# Side-chain swaps in a minibinder against fumarase D

The target is fumarase D from Rouxiella: MSYEEPNALYAEACKLIGDTAFHFAVMGKETNKSEIADFLKSTLREKKESQQSVEKSLLYAIKLLEESFDNESKESKSAFEDKACQKK

The starting binder is: SLEIVVIWLYVDRESAEEKIREIEEKLRELDPDDEEAEFLRRLRDIIRREAEKPPRLIEVRITRPRRGG

Predicted starting complex, target first:
Amino acid sequence: MSYEEPNALYAEACKLIGDTAFHFAVMGKETNKSEIADFLKSTLREKKESQQSVEKSLLYAIKLLEESFDNESKESKSAFEDKACQKK
Amino acid sequence: SLEIVVIWLYVDRESAEEKIREIEEKLRELDPDDEEAEFLRRLRDIIRREAEKPPRLIEVRITRPRRGG
Repeated sequence: MSYEEPNALYAEACKLIGDTAFHFAVMGKETNKSEIADFLKSTLREKKESQQSVEKSLLYAIKLLEESFDNESKESKSAFEDKACQKK
Repeated sequence: SLEIVVIWLYVDRESAEEKIREIEEKLRELDPDDEEAEFLRRLRDIIRREAEKPPRLIEVRITRPRRGG
């Protein structure tokens, strides 16, 4: 993924993902997409419970991660699997 | 034993200094011969290199001690 837009939202979302992965790595935690997404969702919930404003970049980062998971997770059982798993 | 892990990294010059500081604090807690310390030193080296480039989200493959159960 490269820095292709002056759109700060996408860049900030990428920063959130990378900063979270880095934090996990230093702590010795698993750095998979699922764990990172769970952490960001926890952050989102805490902000809502504290009635703090939620940054759009946080929402976008979660969306990017979940879209990636859903595609990979579903490949073994979904139509994506059918078109991707064929010997081409 | 060691395993290869994939880590996403997003580094700009500002965040690189913070990230390096965090790594170095963790390194002080670890035995220099610890495999985790080597992992962190490699991660620090990567961060130093990426800080000189335009920021982007990259995937890094790096060896790390297997946590086991």

All structures and binding effects here are computed, and none is measured.

## 1. Ile7 to Leu

The starting binder is the first template, the design to beat. Its Ile7, on the first strand, rests against target Ala25. Does a swap to Leu improve or worsen predicted binding?

Neither; it looks neutral. Leu7 meets target Ala21 instead, apparently trading one small hydrophobic contact for another. The template stays.

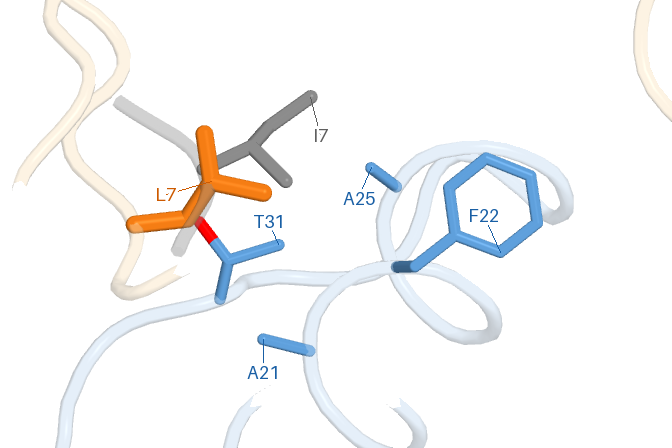
Ile7 (gray) to Leu (orange), with target Ala21, Phe22, Ala25 and Thr31 in blue. Only one of the repeated predictions is pictured each time, with dashes for its possible hydrogen bonds; the description keeps to bonds found in a majority of the models.

## 2. Glu22 to Arg

Binder Glu22, on the first helix, touches target Phe22 and hydrogen-bonds to target His23. Would you agree that Arg makes a better predicted binder?

Disagree; it is about equal, and the template stands. Arg22 loses the hydrogen bond but still lies against Phe22, suggesting that this bond is dispensable.

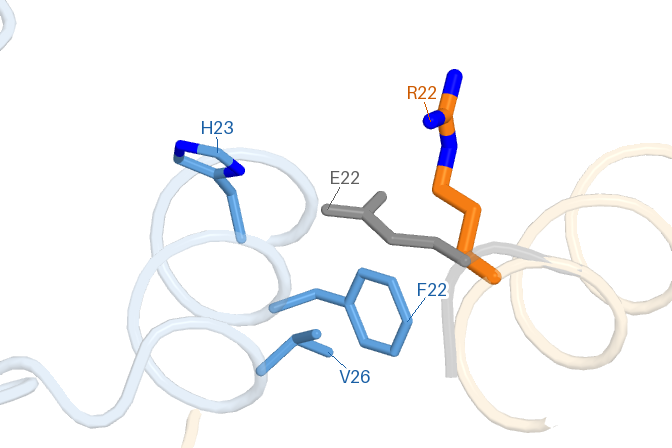
Glu22 to Arg, with target Phe22, His23 and Val26.

## 3. Tyr10 to Leu, Glu36 to Met

The binder's loop residue Tyr10 contacts target Cys14 and Lys15, while Glu36, on its second helix, grazes target Ala25 and Gly28. Would one expect this mutant to bind less well?

Yes, weaker binding is expected. Met36 meets Gly28, but Leu10 retains only Lys15. The binder shifts, breaking its Val6 backbone hydrogen bond to target Thr31. Losing the aromatic ring may be responsible, though the swaps are not separated.

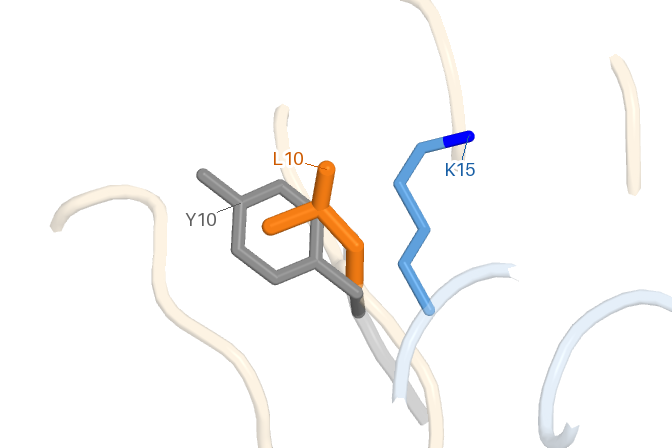
Tyr10 to Leu beside target Lys15, with the template laid onto the new pose.

## 4. Lys26 to His

Binder Lys26, on the first helix, leans on target Val26. Which is predicted to bind more strongly, the His mutant or the template?

Neither; they look equivalent, so Lys stays. His26 also reaches Val26, its ring probably substituting for lysine's carbon chain.

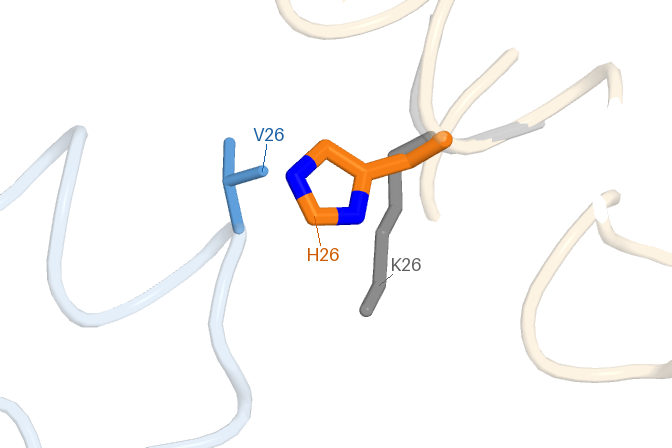
Lys26 to His, with target Val26.

## 5. Leu40 to Ile, Ile47 to Ala

On the binder's second helix, Leu40 touches target Val26 and Ile47 touches target Phe22. Is predicted binding worse after these swaps?

Yes, it is worse. The mutant cannot be placed reliably, so its contacts are unknown. Alanine offers less hydrophobic surface and isoleucine suits helices less well than leucine; either could matter.

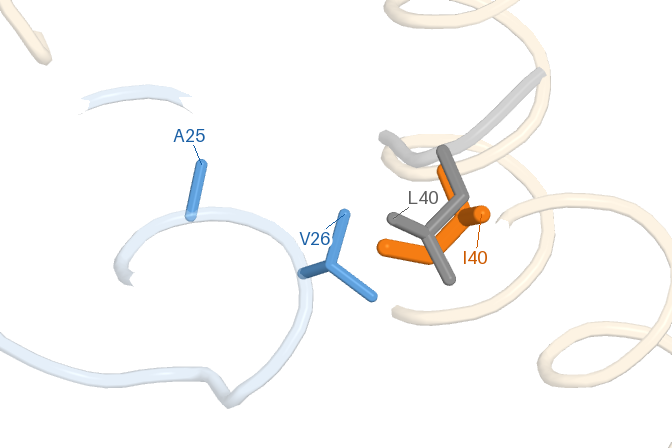
Leu40 to Ile near target Ala25 and Val26, with the mutant laid onto the template's pose.

## 6. Glu25 to Arg

Binder Glu25, on the first helix, has no lasting contact with the target. Would you keep the Arg mutant or drop it?

Either way; predicted binding hardly shifts. Arg25 finds no steady partner either, which probably explains why reversing the charge is tolerated. The template keeps Glu.

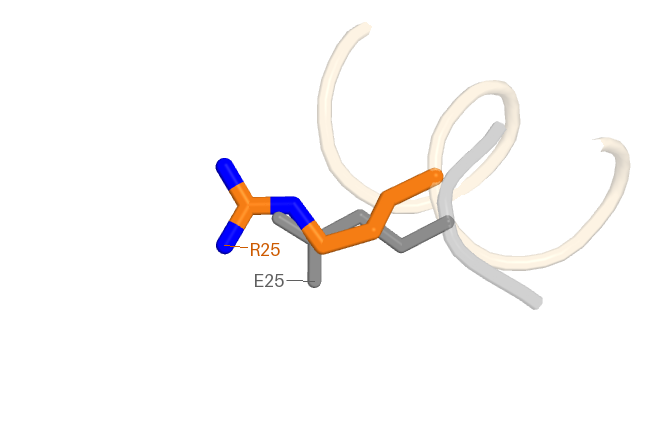
Glu25 to Arg, with no target residue near enough to draw.

## 7. Tyr10 to Leu, Arg67 to Met

Binder Tyr10 lies against target Cys14 and Lys15, while Arg67, in the binder's tail, has no regular partner. Do these swaps improve or worsen predicted binding?

They worsen it. Met67 stays unengaged, Leu10 again misses Cys14, and the binder moves, losing contacts with target Thr31, Lys33 and Phe22. Similar damage in both Leu10 mutants points toward the missing tyrosine, although neither tests it alone.

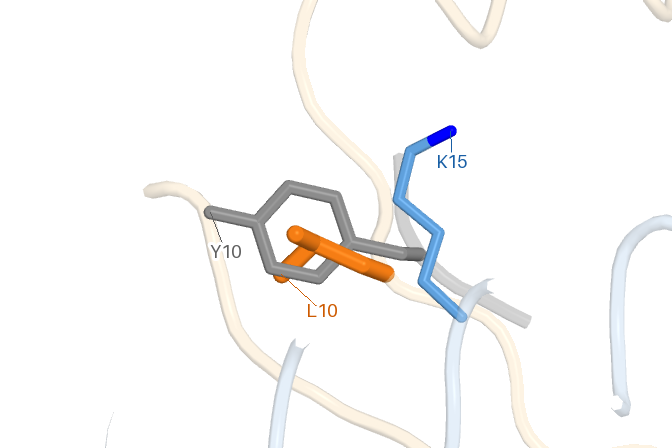
Tyr10 to Leu beside target Lys15, with the template laid onto the new pose.

## 8. Leu43 to Phe

Binder Leu43, on the second helix, presses against target Phe22. Would you agree that Phe makes a better predicted binder?

Agree; modelled binding improves, and this mutant becomes the template. Phe43 keeps the Phe22 contact, although binder Leu9 loses its own. A broad aromatic side chain plausibly fits the target's ring better.

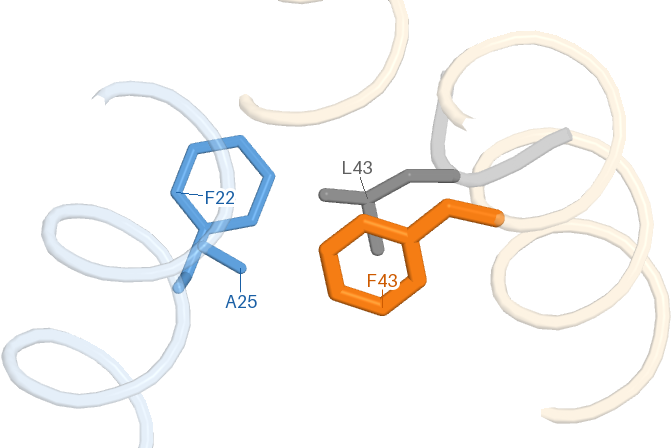
Leu43 to Phe, with target Phe22 and Ala25.

## 9. Val6 to Pro, Trp8 to Met, Asp12 to Glu

On the binder's first strand, Val6 makes a backbone hydrogen bond to target Thr31, and Trp8 touches target Ile17, Lys33 and Leu65. Binder Asp12, in a loop, has no steady partner. Would one expect this mutant to bind less well?

No; far better binding is expected, and all three swaps enter the template. Pro6 preserves the hydrogen bond, Met8 retains Ile17 and Lys33, and Glu12 forms a salt bridge with target Lys15. Binder Ile7 leaves target Ala21 and Ala25. Proline may stiffen the strand, flexible methionine may fit more easily, and glutamate reaches farther than aspartate, but no single swap can take the credit.

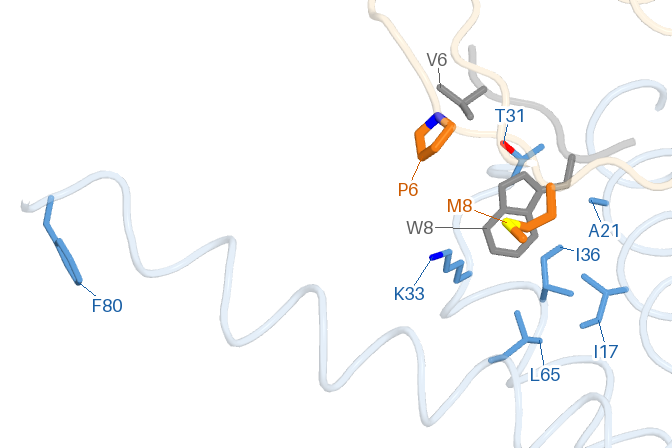
Trp8 to Met and Val6 to Pro, with target residues including Ile17, Thr31, Lys33 and Leu65.

## 10. Lys19 to Arg, Glu59 to Arg

Binder Lys19, on the first helix, forms a salt bridge with target Asp19, touches target Phe22 and sits near the like-charged target Lys15. Binder Glu59, on the second strand, pairs with target Lys33. Which is predicted to bind more strongly, mutant or template?

The template, by far. Arg19 keeps Asp19 and Phe22, but Arg59 loses its salt bridge, and binder Met8 also leaves Lys33. Putting a positive charge near that lysine is the likelier cause, though it is not tested alone.

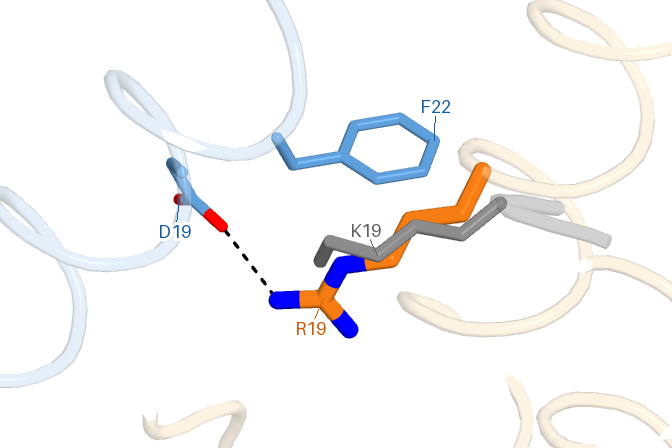
Lys19 to Arg, with target Asp19 and Phe22.

## 11. Ile7 to Ser, Arg67 to His

Binder Ile7 now rests on target Thr31, while binder Arg67 has no stable contact. Is predicted binding worse after these swaps?

Yes, much worse. Ser7 hydrogen-bonds to Thr31, His67 remains unengaged, and binder Lys26 comes off target Val26. A small polar side chain may be a poor replacement for hydrophobic bulk, though His67 could contribute.

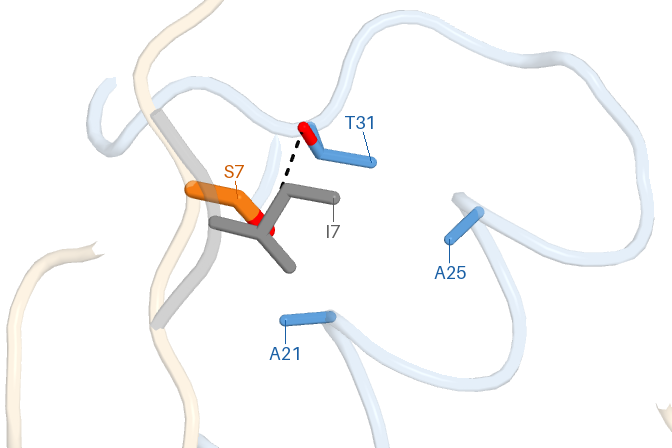
Ile7 to Ser, with target Ala21, Ala25 and Thr31.

## 12. Ile7 to Leu, Met8 to His, Leu40 to Gln

Binder Ile7 contacts target Thr31, Met8 contacts target Ile17 and Lys33, and Leu40 just brushes target Ala25 and Val26. Would you keep this mutant or drop it?

Drop it; predicted binding suffers greatly. No trustworthy placement emerges, so contacts cannot explain why. Leu7 alone is neutral in the starting binder, which casts suspicion on the polar His8 and Gln40.

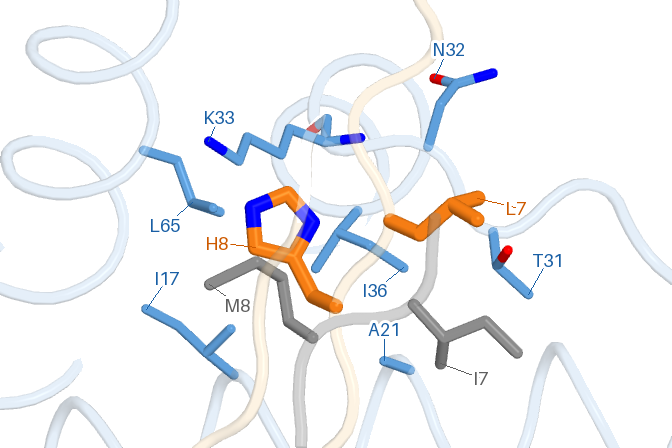
Met8 to His and Ile7 to Leu near target Ile17, Thr31 and Lys33, with the mutant laid onto the template's pose.

## 13. Glu12 to Gln, Leu40 to Phe

Binder Glu12 forms a salt bridge with target Lys15, and binder Leu40 skims target Ala25 and Val26. Do these swaps improve or worsen predicted binding?

They improve it, and both join the template. Gln12 rests against Lys15 without the charge pairing, while Phe40 settles onto Ala25 and Val26. Fuller coverage of this hydrophobic patch is a plausible reason, but either swap may contribute.

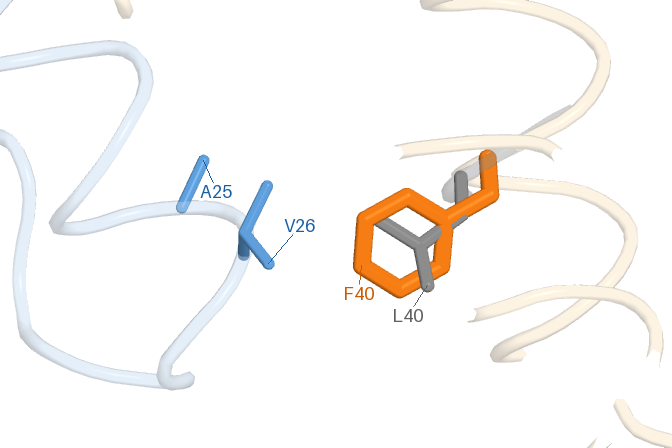
Leu40 to Phe, with target Ala25 and Val26.

## 14. Phe40 to Val, Phe43 to Val

Binder Phe40 covers target Ala25 and Val26, and binder Phe43 covers target Phe22 and Ala25. Would you agree that valines make a better predicted binder?

Disagree; modelled binding is worse. Val40 scarcely reaches Ala25, and Val43 only grazes Phe22. Binder Arg64 also loses its hydrogen bond to Ala25. Valine seems too short, and fresh contacts from binder Ile7 and Phe39 do not compensate.

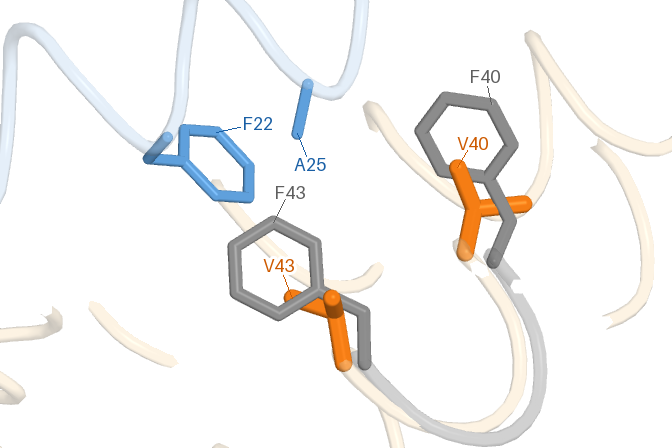
Phe40 and Phe43 to Val beside target Phe22 and Ala25, with the template laid onto the new pose.

## 15. Pro6 to Met, Glu22 to Ile

Binder Pro6 holds the backbone hydrogen bond to target Thr31 and touches target Asn32, while binder Glu22 meets target Phe22. Would one expect this mutant to bind less well?

Yes, far weaker binding is expected. Its position on the target is too uncertain to reveal contacts. Losing proline's rigidity is one possible cause, and the swap on the helix is another.

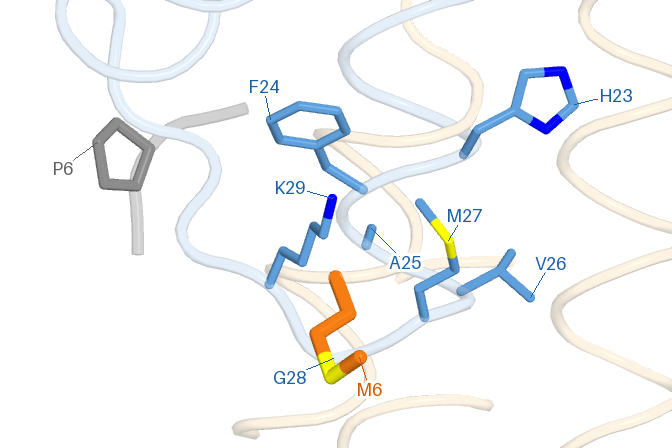
Pro6 to Met near target His23 through Lys29, with the mutant laid onto the template's pose.

## 16. Ile7 to Arg

Binder Ile7 sits against target Thr31. Which is predicted to bind more strongly, the Arg mutant or the template?

The template, by a wide margin. Arg7 meets target Asn32 instead, the binder shifts, and its Pro6 loses hold of Thr31 and Asn32. A long, charged side chain apparently cannot fit where Ile does, or where Leu does in the starting binder.

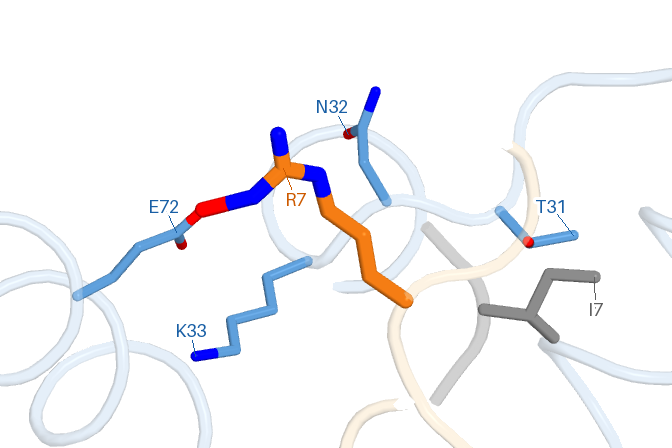
Ile7 to Arg near target Thr31, Asn32, Lys33 and Glu72, with the template laid onto the new pose.

## 17. Arg64 to Lys, Arg67 to Leu

Binder Arg64, on the second strand, hydrogen-bonds to the backbone of target Ala25, and binder Arg67 brushes target Gly28. Is predicted binding worse after these swaps?

Yes, it is worse. Neither new residue keeps a steady target contact. Lysine preserves the charge, so arginine's reach and hydrogen-bonding geometry may be what matters, although Leu67 could share the blame.

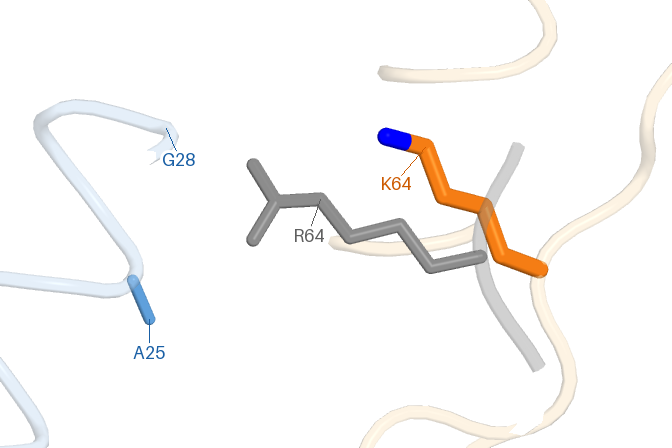
Arg64 to Lys, with target Ala25 and Gly28.

## What this target wants from a binder

The best design is mutant 13, predicted to bind far better than the start, with a confidently modelled interface. It carries Pro6, Met8, Gln12, Phe40 and Phe43: SLEIVPIMLYVQRESAEEKIREIEEKLRELDPDDEEAEFFRRFRDIIRREAEKPPRLIEVRITRPRRGG

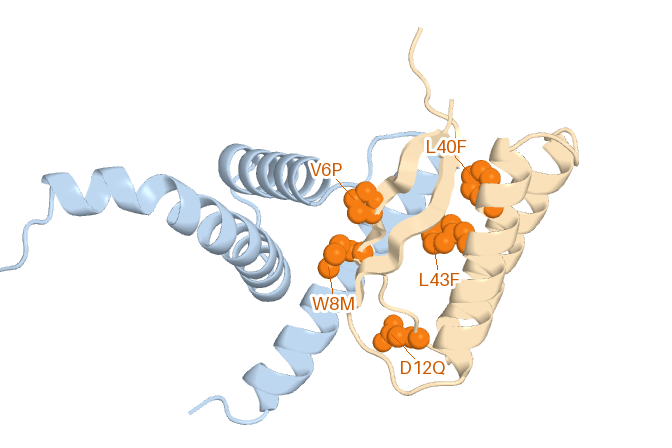
The final complex, with the target pale blue, the binder pale orange and side chains that differ from the start as orange spheres.

The predictions favor generous hydrophobic coverage of target Phe22, Ala25 and Val26. Aromatic rings at binder positions 40 and 43 supply it, supported by Ile23 and Ile47. Beside this patch, binder Lys19 pairs with target Asp19, and binder Arg64 reaches the target's backbone.

Along the binder's first strand and the following loop, they favor Pro6 with its backbone bond to target Thr31, an aliphatic residue at 7, Met8 against target Ile17 and Lys33, and Tyr10 against target Cys14 and Lys15. Binder position 12 can meet Lys15 without a charge, while position 59 is probably best left acidic.

The predictions tolerate Arg22, Arg25 or His26 in the starting binder, without gain. They argue against Arg at 7 and, less certainly because these swaps come with others, against polar residues at 7, 8 or 40, smaller side chains at 10, 40, 43, 47 or 64, Met at 6, and a positive charge at 59.